A leucine on a strand of the target, a DUF2987 domain-containing protein from a Gammaproteobacteria bacterium, offers a binder both a backbone to pair with and a nonpolar side chain to lean on. The binder here is a nanobody. All structures are computed, and every verdict on binding is a prediction drawn from a modelled interface rather than a measurement.

Target: MLVIVAAQSTASEGREIEYEEINTVQSAVSQSKSPLIDGRFKLEILSKEISYDEIKIWIVEGDQILKEILIDTTNGRIKLPLFEEARAKQLALRLNQDKEALVLNFNAHIKSPSSTEMPYRDLFFLIEDINKVTKKLAGAMYLFAPKMRSLKFRFDQPATIEIPANKKKYLYETDTDLVIEVKSSSRLMKENPSVNFSVIPISIVAID

Starting nanobody: EVQLVESGGGLVQAGGSLRLSCVASGITLSLIFMAWYRQPPGNERDWVATILFSIINYADSVKGRFTVSRDNAKNTLYLQMNSLEPEDTATYYCWDGPRFIWGQGTLVTVSS

Structure prediction before any mutation:
Amino acid sequence: MLVIVAAQSTASEGREIEYEEINTVQSAVSQSKSPLIDGRFKLEILSKEISYDEIKIWIVEGDQILKEILIDTTNGRIKLPLFEEARAKQLALRLNQDKEALVLNFNAHIKSPSSTEMPYRDLFFLIEDINKVTKKLAGAMYLFAPKMRSLKFRFDQPATIEIPANKKKYLYETDTDLVIEVKSSSRLMKENPSVNFSVIPISIVAID
Amino acid sequence: EVQLVESGGGLVQAGGSLRLSCVASGITLSLIFMAWYRQPPGNERDWVATILFSIINYADSVKGRFTVSRDNAKNTLYLQMNSLEPEDTATYYCWDGPRFIWGQGTLVTVSS
């Protein structure tokens, strides 16, 4: 029932997104080395007249429905597969709602650590990851894009970061804004010491 | 066909404020990587600000005076310009990185 009815319904309603657009942003994030990057597609409903239960989404090739994408109706999240570039150019994401009813949002979220201790590489690969995403999305304009070199940690209370490296123990303390900034070190990337937080930071961002 | 249209430019006295808008049409995927550039009369195009996901960076010459924001529901990127100086006189362009497209520009003139 869903297969046949959905195909007829989508032919007369909604809109399409070129899958190449989806594939580009997903590919850029999917190559990340840090476990803290979480790429998420989420449907944001703009119209008060619809709910997630009324939204249908398909991967199509022309008029052919290849797959229905399931929606987590509690939060609007969807999982979209990554295709090879040539294949993605043949595909579209079809929705039974127009752009004025909802928007497909993509977010490359930097998660807070799940522990007060983690490997230096797991944390500082964020810098390489963000710079690679920027380069892929910017193309020729990457020449003018800022390049990330440091991580900025925000806390909800005074806090410390300690990195007990082989030759020196590095200690960082929050400033008056409850922030710690730490520049990436190629030597520490090779050594991969532990990074110890006194408390888990509430946010992490890559900065120049 | 995807298009970017800037608006909100005009003539303003030094010390004044303007808010520029960049409306994207023909897209459904949220604005992810956008930038503002400006081209002063007779000069090369200069970078002003970049927004990549939640990360915003500004050129040193505008830090503290300009603010970028985004409204995904309206497919709109904003540039709030405060404490404008005559040196800010330029045509302002928005740019979409993943699609490699430019807007047509909106002229800002700051008089002393």

Numbering runs sequentially along each chain, not by an antibody scheme. That leucine is target L104, and the binder's CDR1 lies against it. CDR2 reaches target F106 and the helix around T134, while CDR3 meets target E21, L137 and M141. Each step is compared with the reference, the best design so far.

## Step 1: T28L

Predicted binding with T28L improves. In CDR1, threonine rests against target R15 and I17. Leucine keeps I17, reaches target L95, K99, L102, V103 and L104, and forms a backbone hydrogen bond with L104. The longer, nonpolar side chain probably suits this largely hydrophobic patch. Binder G26 also gains a hydrogen bond to target K99, and binder S30 trades one to the backbone of target F106 for one to L104. This becomes the reference.

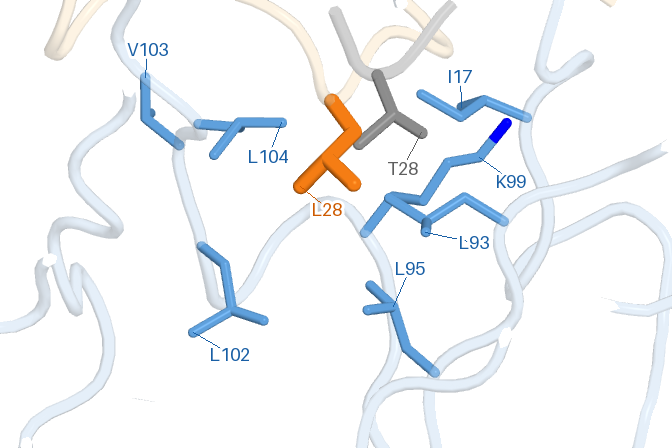
T28L near target I17, L95, L102 and L104, with the old side chain gray, the new one orange and target residues blue. Dashes in these pictures mark polar contacts in a single prediction; only those that persist from model to model count as bonds in the text.

## Step 2: F33W

With F33W, binding to the target drops sharply, per model. The CDR1 phenylalanine lies against target T134, L137 and A138, whereas the variant cannot be placed reliably. Tryptophan may be too bulky for this helix face. The reference stands.

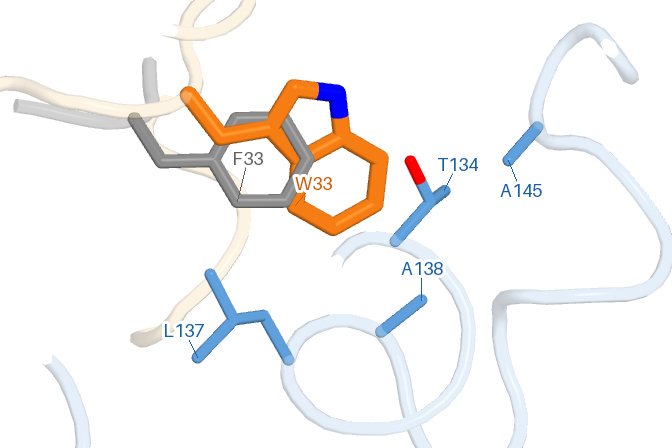
F33W beside target T134, L137 and A138.

## Step 3: L29F, F53L, G97S, P98L

The variant with L29F, F53L, G97S and P98L loses predicted affinity. Binder F29 adds target I17, I22, V25 and F106 to its contacts, but L53 in CDR2 gives up target V29 and N107. In CDR3, S97 loses glycine's faint touch on target L137, and residue 98 moves from target V25 to L137. Binder L28 also slides toward target R15 and E16. No single mutation can be blamed, and none is kept.

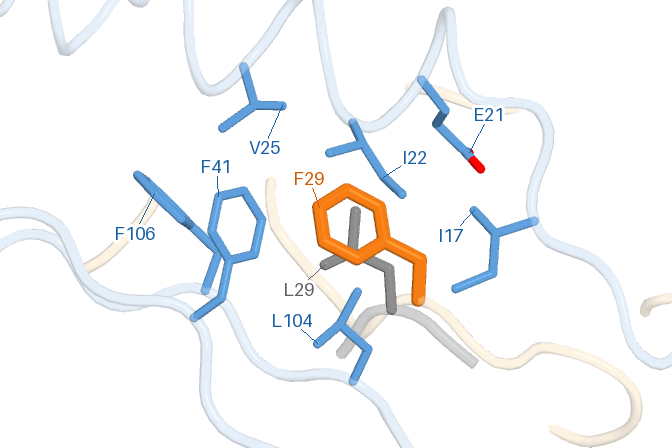
L29F among target I17, I22, V25, F41 and F106.

## Step 4: P98W

Modelled binding with P98W worsens greatly. The CDR3 proline sits on target V25, and with tryptophan no dependable binding position emerges. A large ring may crowd the helix or disturb the loop. Proline stays.

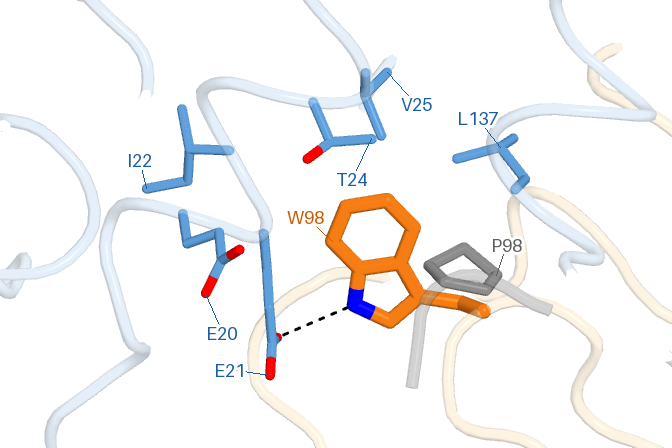
P98W near target E21, T24, V25 and L137.

## Step 5: L28P

On trying L28P, computed binding falls steeply. Leucine fills the patch around target I17 and L102 and pairs with the backbone of target L104; the variant has no trustworthy placement. Proline is shorter and lacks a backbone NH, so it plausibly harms both packing and pairing. The reference is unchanged.

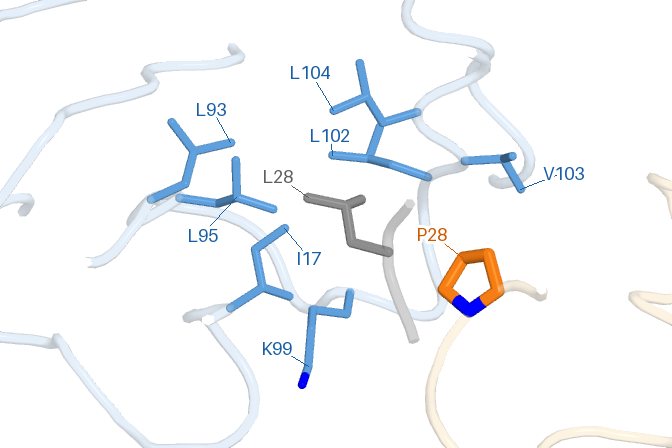
L28P laid onto the earlier design's pose, near target I17, L102 and L104.

## Step 6: F53L

The F53L variant loses much of its predicted affinity and is set aside. Phenylalanine spans target V29, F106, N107 and A108, while leucine leaves the binder's position uncertain. The ring probably covers this surface better. That fits the reduced contact in step 3, though the contacts do not explain why that combination suffers less.

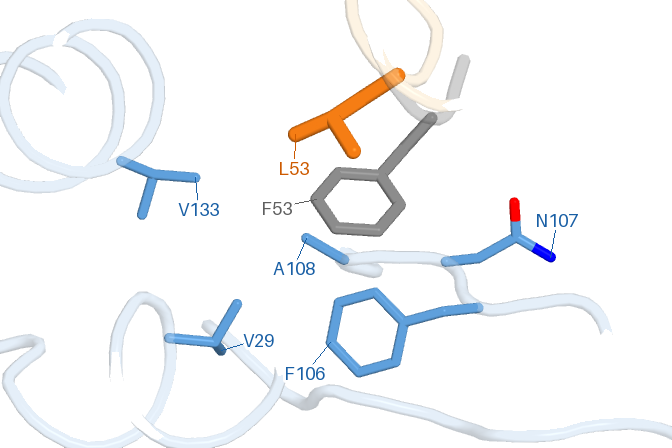
F53L beside target V29, F106, N107 and A108.

## Step 7: S30Y

Predicted binding with S30Y worsens severely. The CDR1 serine hydrogen-bonds to the backbone of target L104 and touches N105. With tyrosine the model finds no convincing complex, suggesting little room so close to the strand. The reference holds.

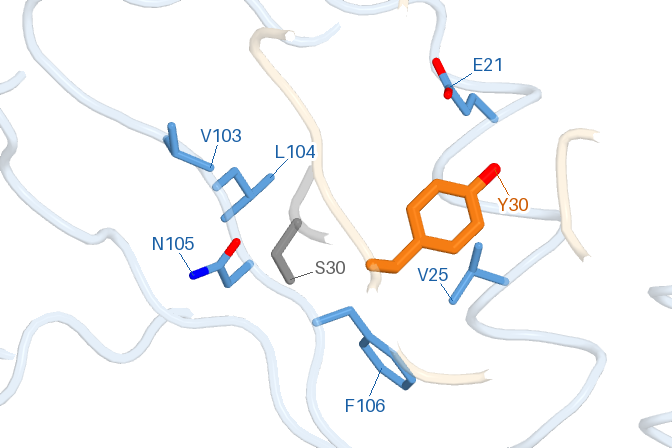
S30Y near target L104, N105 and F106.

## Step 8: I32N, I55M, P98W, R99Y

With I32N, I55M, P98W and R99Y, binding drops heavily, per model. In the reference, binder I32 meets target V25 and F106, binder I55 meets target I130, binder P98 meets target V25, and binder R99 forms a salt bridge with target E21. The variant cannot be positioned with confidence. Losing the charge pair may hurt, but P98W is already damaging alone, so the others cannot be judged. All are discarded.

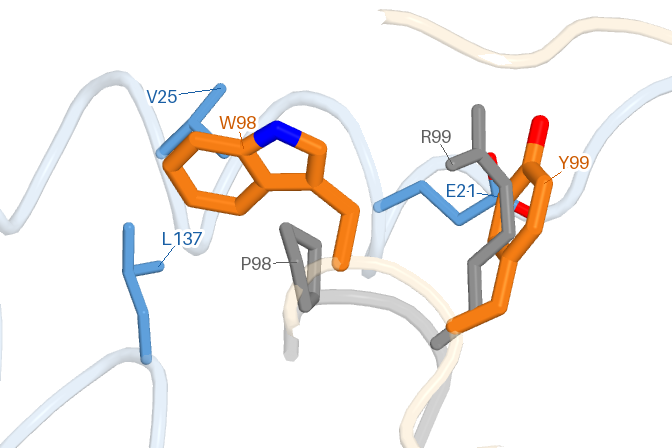
R99Y and P98W laid onto the earlier design's pose, with target E21, V25 and L137.

## Step 9: L28V

The L28V variant suffers a large loss of expected affinity. Leucine reaches target L95, L102 and L104, whereas valine yields no reliable arrangement. Valine is short and beta-branched like the original threonine, so reach and shape seem to matter beyond hydrophobicity. Leucine remains.

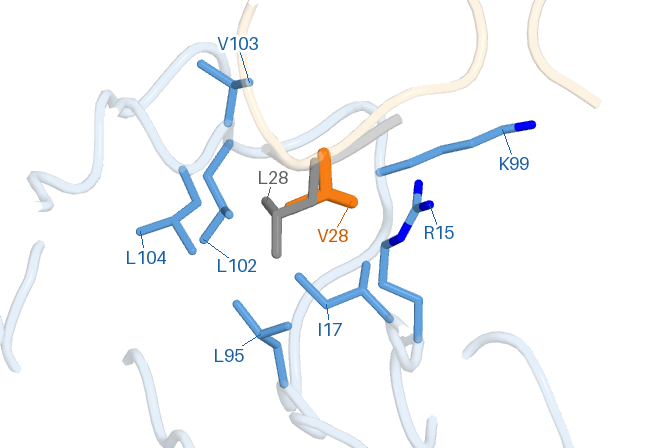
L28V near target I17, L95, L102 and L104.

## Step 10: L28S, L29R, S30N, F100H

Computed binding with L28S, L29R, S30N and F100H worsens greatly. Binder residues 28 to 30 all engage target L104 in the reference, and binder F100 rests on target L137; the variant's contacts are unresolved. Putting polar and charged groups in place of both leucines is a likely cost, though nothing isolates it. The reference stays.

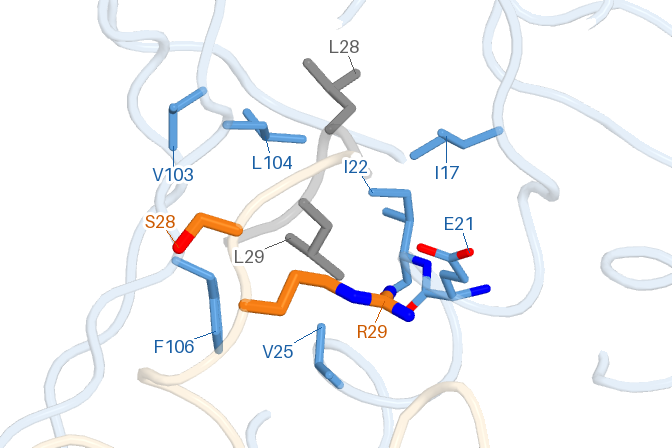
L28S and L29R laid onto the earlier design's pose, near target I17, E21 and L104.

## Step 11: S30G

With S30G, binding to the target rises, per model. Glycine keeps the backbone pairing with target L104 while shedding serine's additional hydrogen bond and its contact with target N105. Lost contacts do not explain a gain, but a tight spot that favors a small, flexible residue would fit both this result and S30Y. The mutation joins the reference.

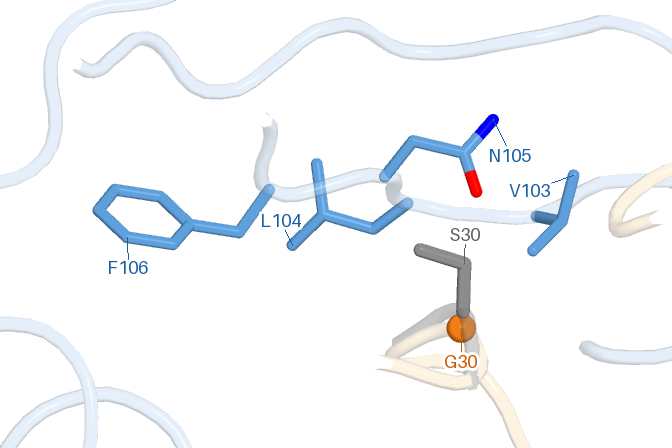
S30G along target V103, L104, N105 and F106.

## Step 12: F100M

The F100M variant keeps roughly the same predicted affinity. The CDR3 phenylalanine lies over target L137, A138 and G139, while methionine makes no lasting contact, so that packing appears to contribute little. The reference retains F100.

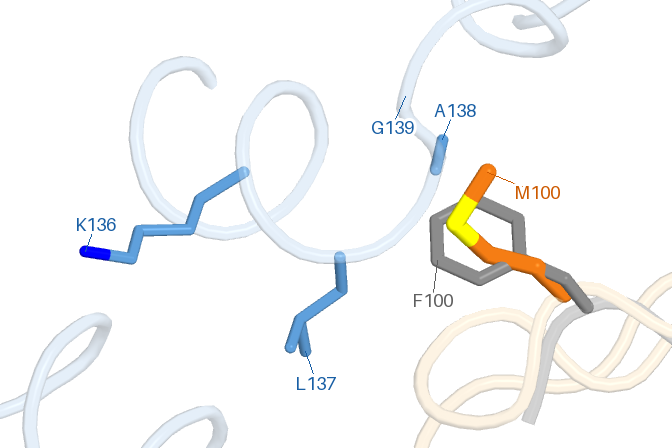
F100M beside target L137, A138 and G139.

## Step 13: F33Y, S54E

Modelled binding with F33Y and S54E improves. Binder Y33 keeps the contacts with target T134, L137 and A138, suggesting room for a hydroxyl where tryptophan fares badly. In CDR2, E54 brushes target N107, where serine had no stable partner. Binder F100 leaves target L137. These modest shifts do not reveal which mutation helps, and both carry forward.

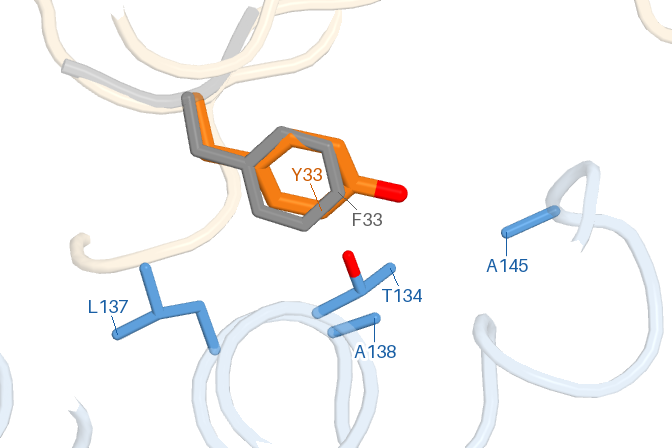
F33Y against target T134, L137 and A138.

## Step 14: N57S

On trying N57S, predicted binding rises. The CDR2 asparagine touches target P146 and M148; serine keeps only P146, and binder F100 picks up target M141. A smaller side chain may let the binder settle more comfortably against this loop. This is the new reference.

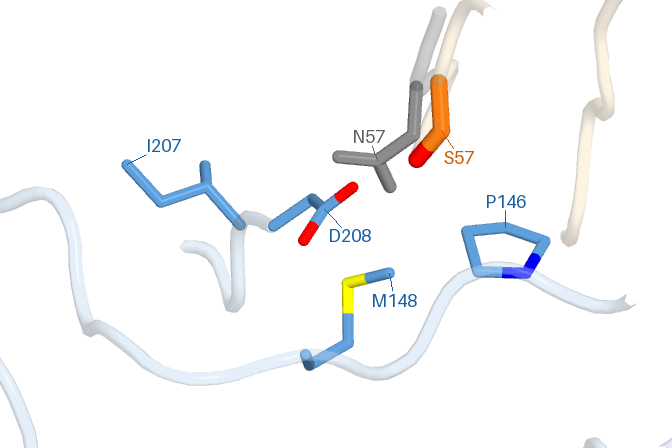
N57S near target P146, M148 and D208.

## Step 15: L29F, I32P

The variant with L29F and I32P loses a great deal of computed affinity. Binder F29 keeps target E21, V25 and L104 and adds I17, I22, F41 and F106. Binder P32, however, loses target V25 and only grazes F106, and binder L28 leaves its packing with target L95, L102 and L104 for R15 and E16. These losses may outweigh the ring's wider reach. The pair is not adopted.

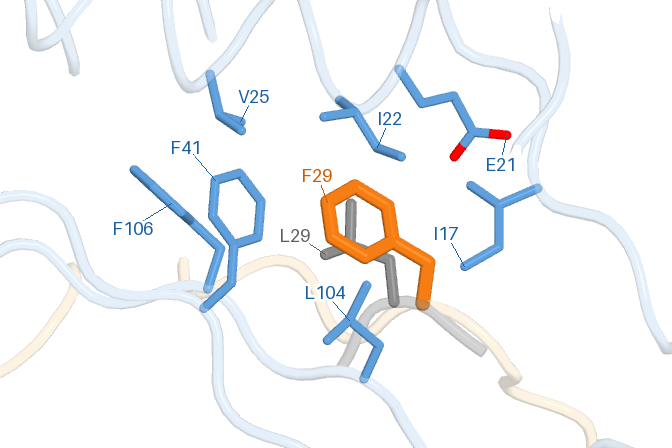
L29F among target I17, I22, F41, L104 and F106.

## Step 16: L29F, I32P, P98L, F100H

Predicted binding with L29F, I32P, P98L and F100H improves, and all are kept. Binder F29 makes the same broad contacts as in step 15, but P32 now holds target V25, which binder F53 also reaches. In CDR3, L98 only skims target E21, T24 and L137, where proline sat on V25 and L137. Binder H100 exchanges packing against target M141 for a hydrogen bond to the backbone of L137. Binder L28 again shifts toward target R15 and E16.

Only P98L and F100H separate this variant from step 15, so together they reverse that result. The new hydrogen bond is a plausible reason, but their shares cannot be separated.

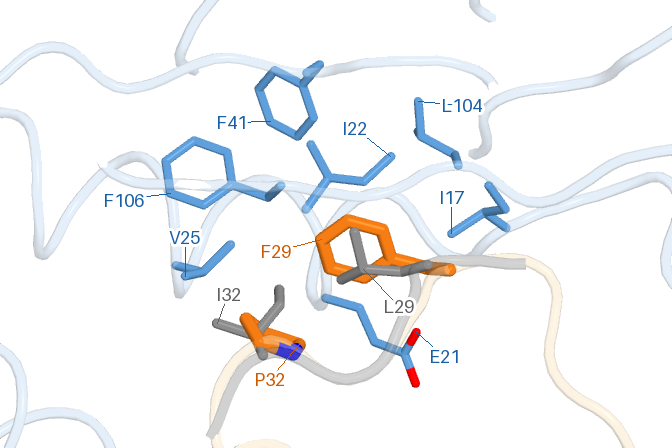
L29F and I32P near target I22, V25, F41 and F106.

## The resulting design

The step 16 design is the best overall, with a confidently modelled interface and far better predicted binding than the start. It carries T28L, L29F, S30G, I32P, F33Y, S54E, N57S, P98L and F100H.

Final nanobody: EVQLVESGGGLVQAGGSLRLSCVASGILFGLPYMAWYRQPPGNERDWVATILFEIISYADSVKGRFTVSRDNAKNTLYLQMNSLEPEDTATYYCWDGLRHIWGQGTLVTVSS

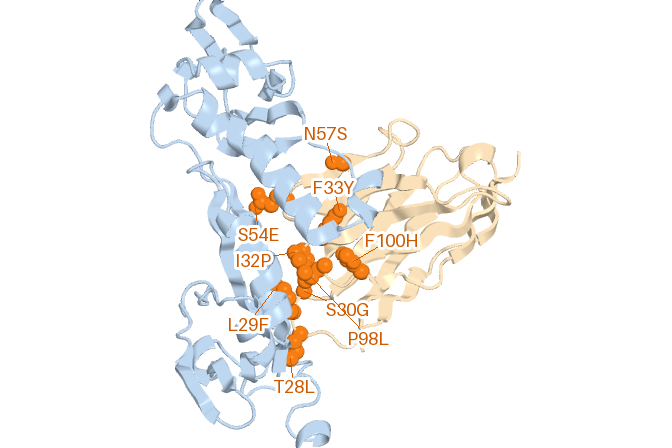
The whole final complex, with the target pale blue, the binder pale orange and side chains that differ from the start as orange spheres.

## What this target wants

The predictions favor a CDR1 that pairs its backbone with target L104, using leucine at binder position 28, a hydrophobic residue at 29 and glycine at 30. They also favor phenylalanine at binder 53 over target F106, a single aromatic ring at binder 33 against target L137, and a small serine at binder 57. In the final model, binder R99 pairs with target E21, binder E54 hydrogen-bonds to target N107, and binder W95 and W102 cover target M141, though none of these is tested alone.

The predictions argue against tryptophan at binder 33 or 98, tyrosine at 30, valine or proline at 28, leucine at 53, and probably polar residues across 28 and 29. Binder F29 and P32 are favored only in company with L98 and H100, so those mutations are best carried as a set.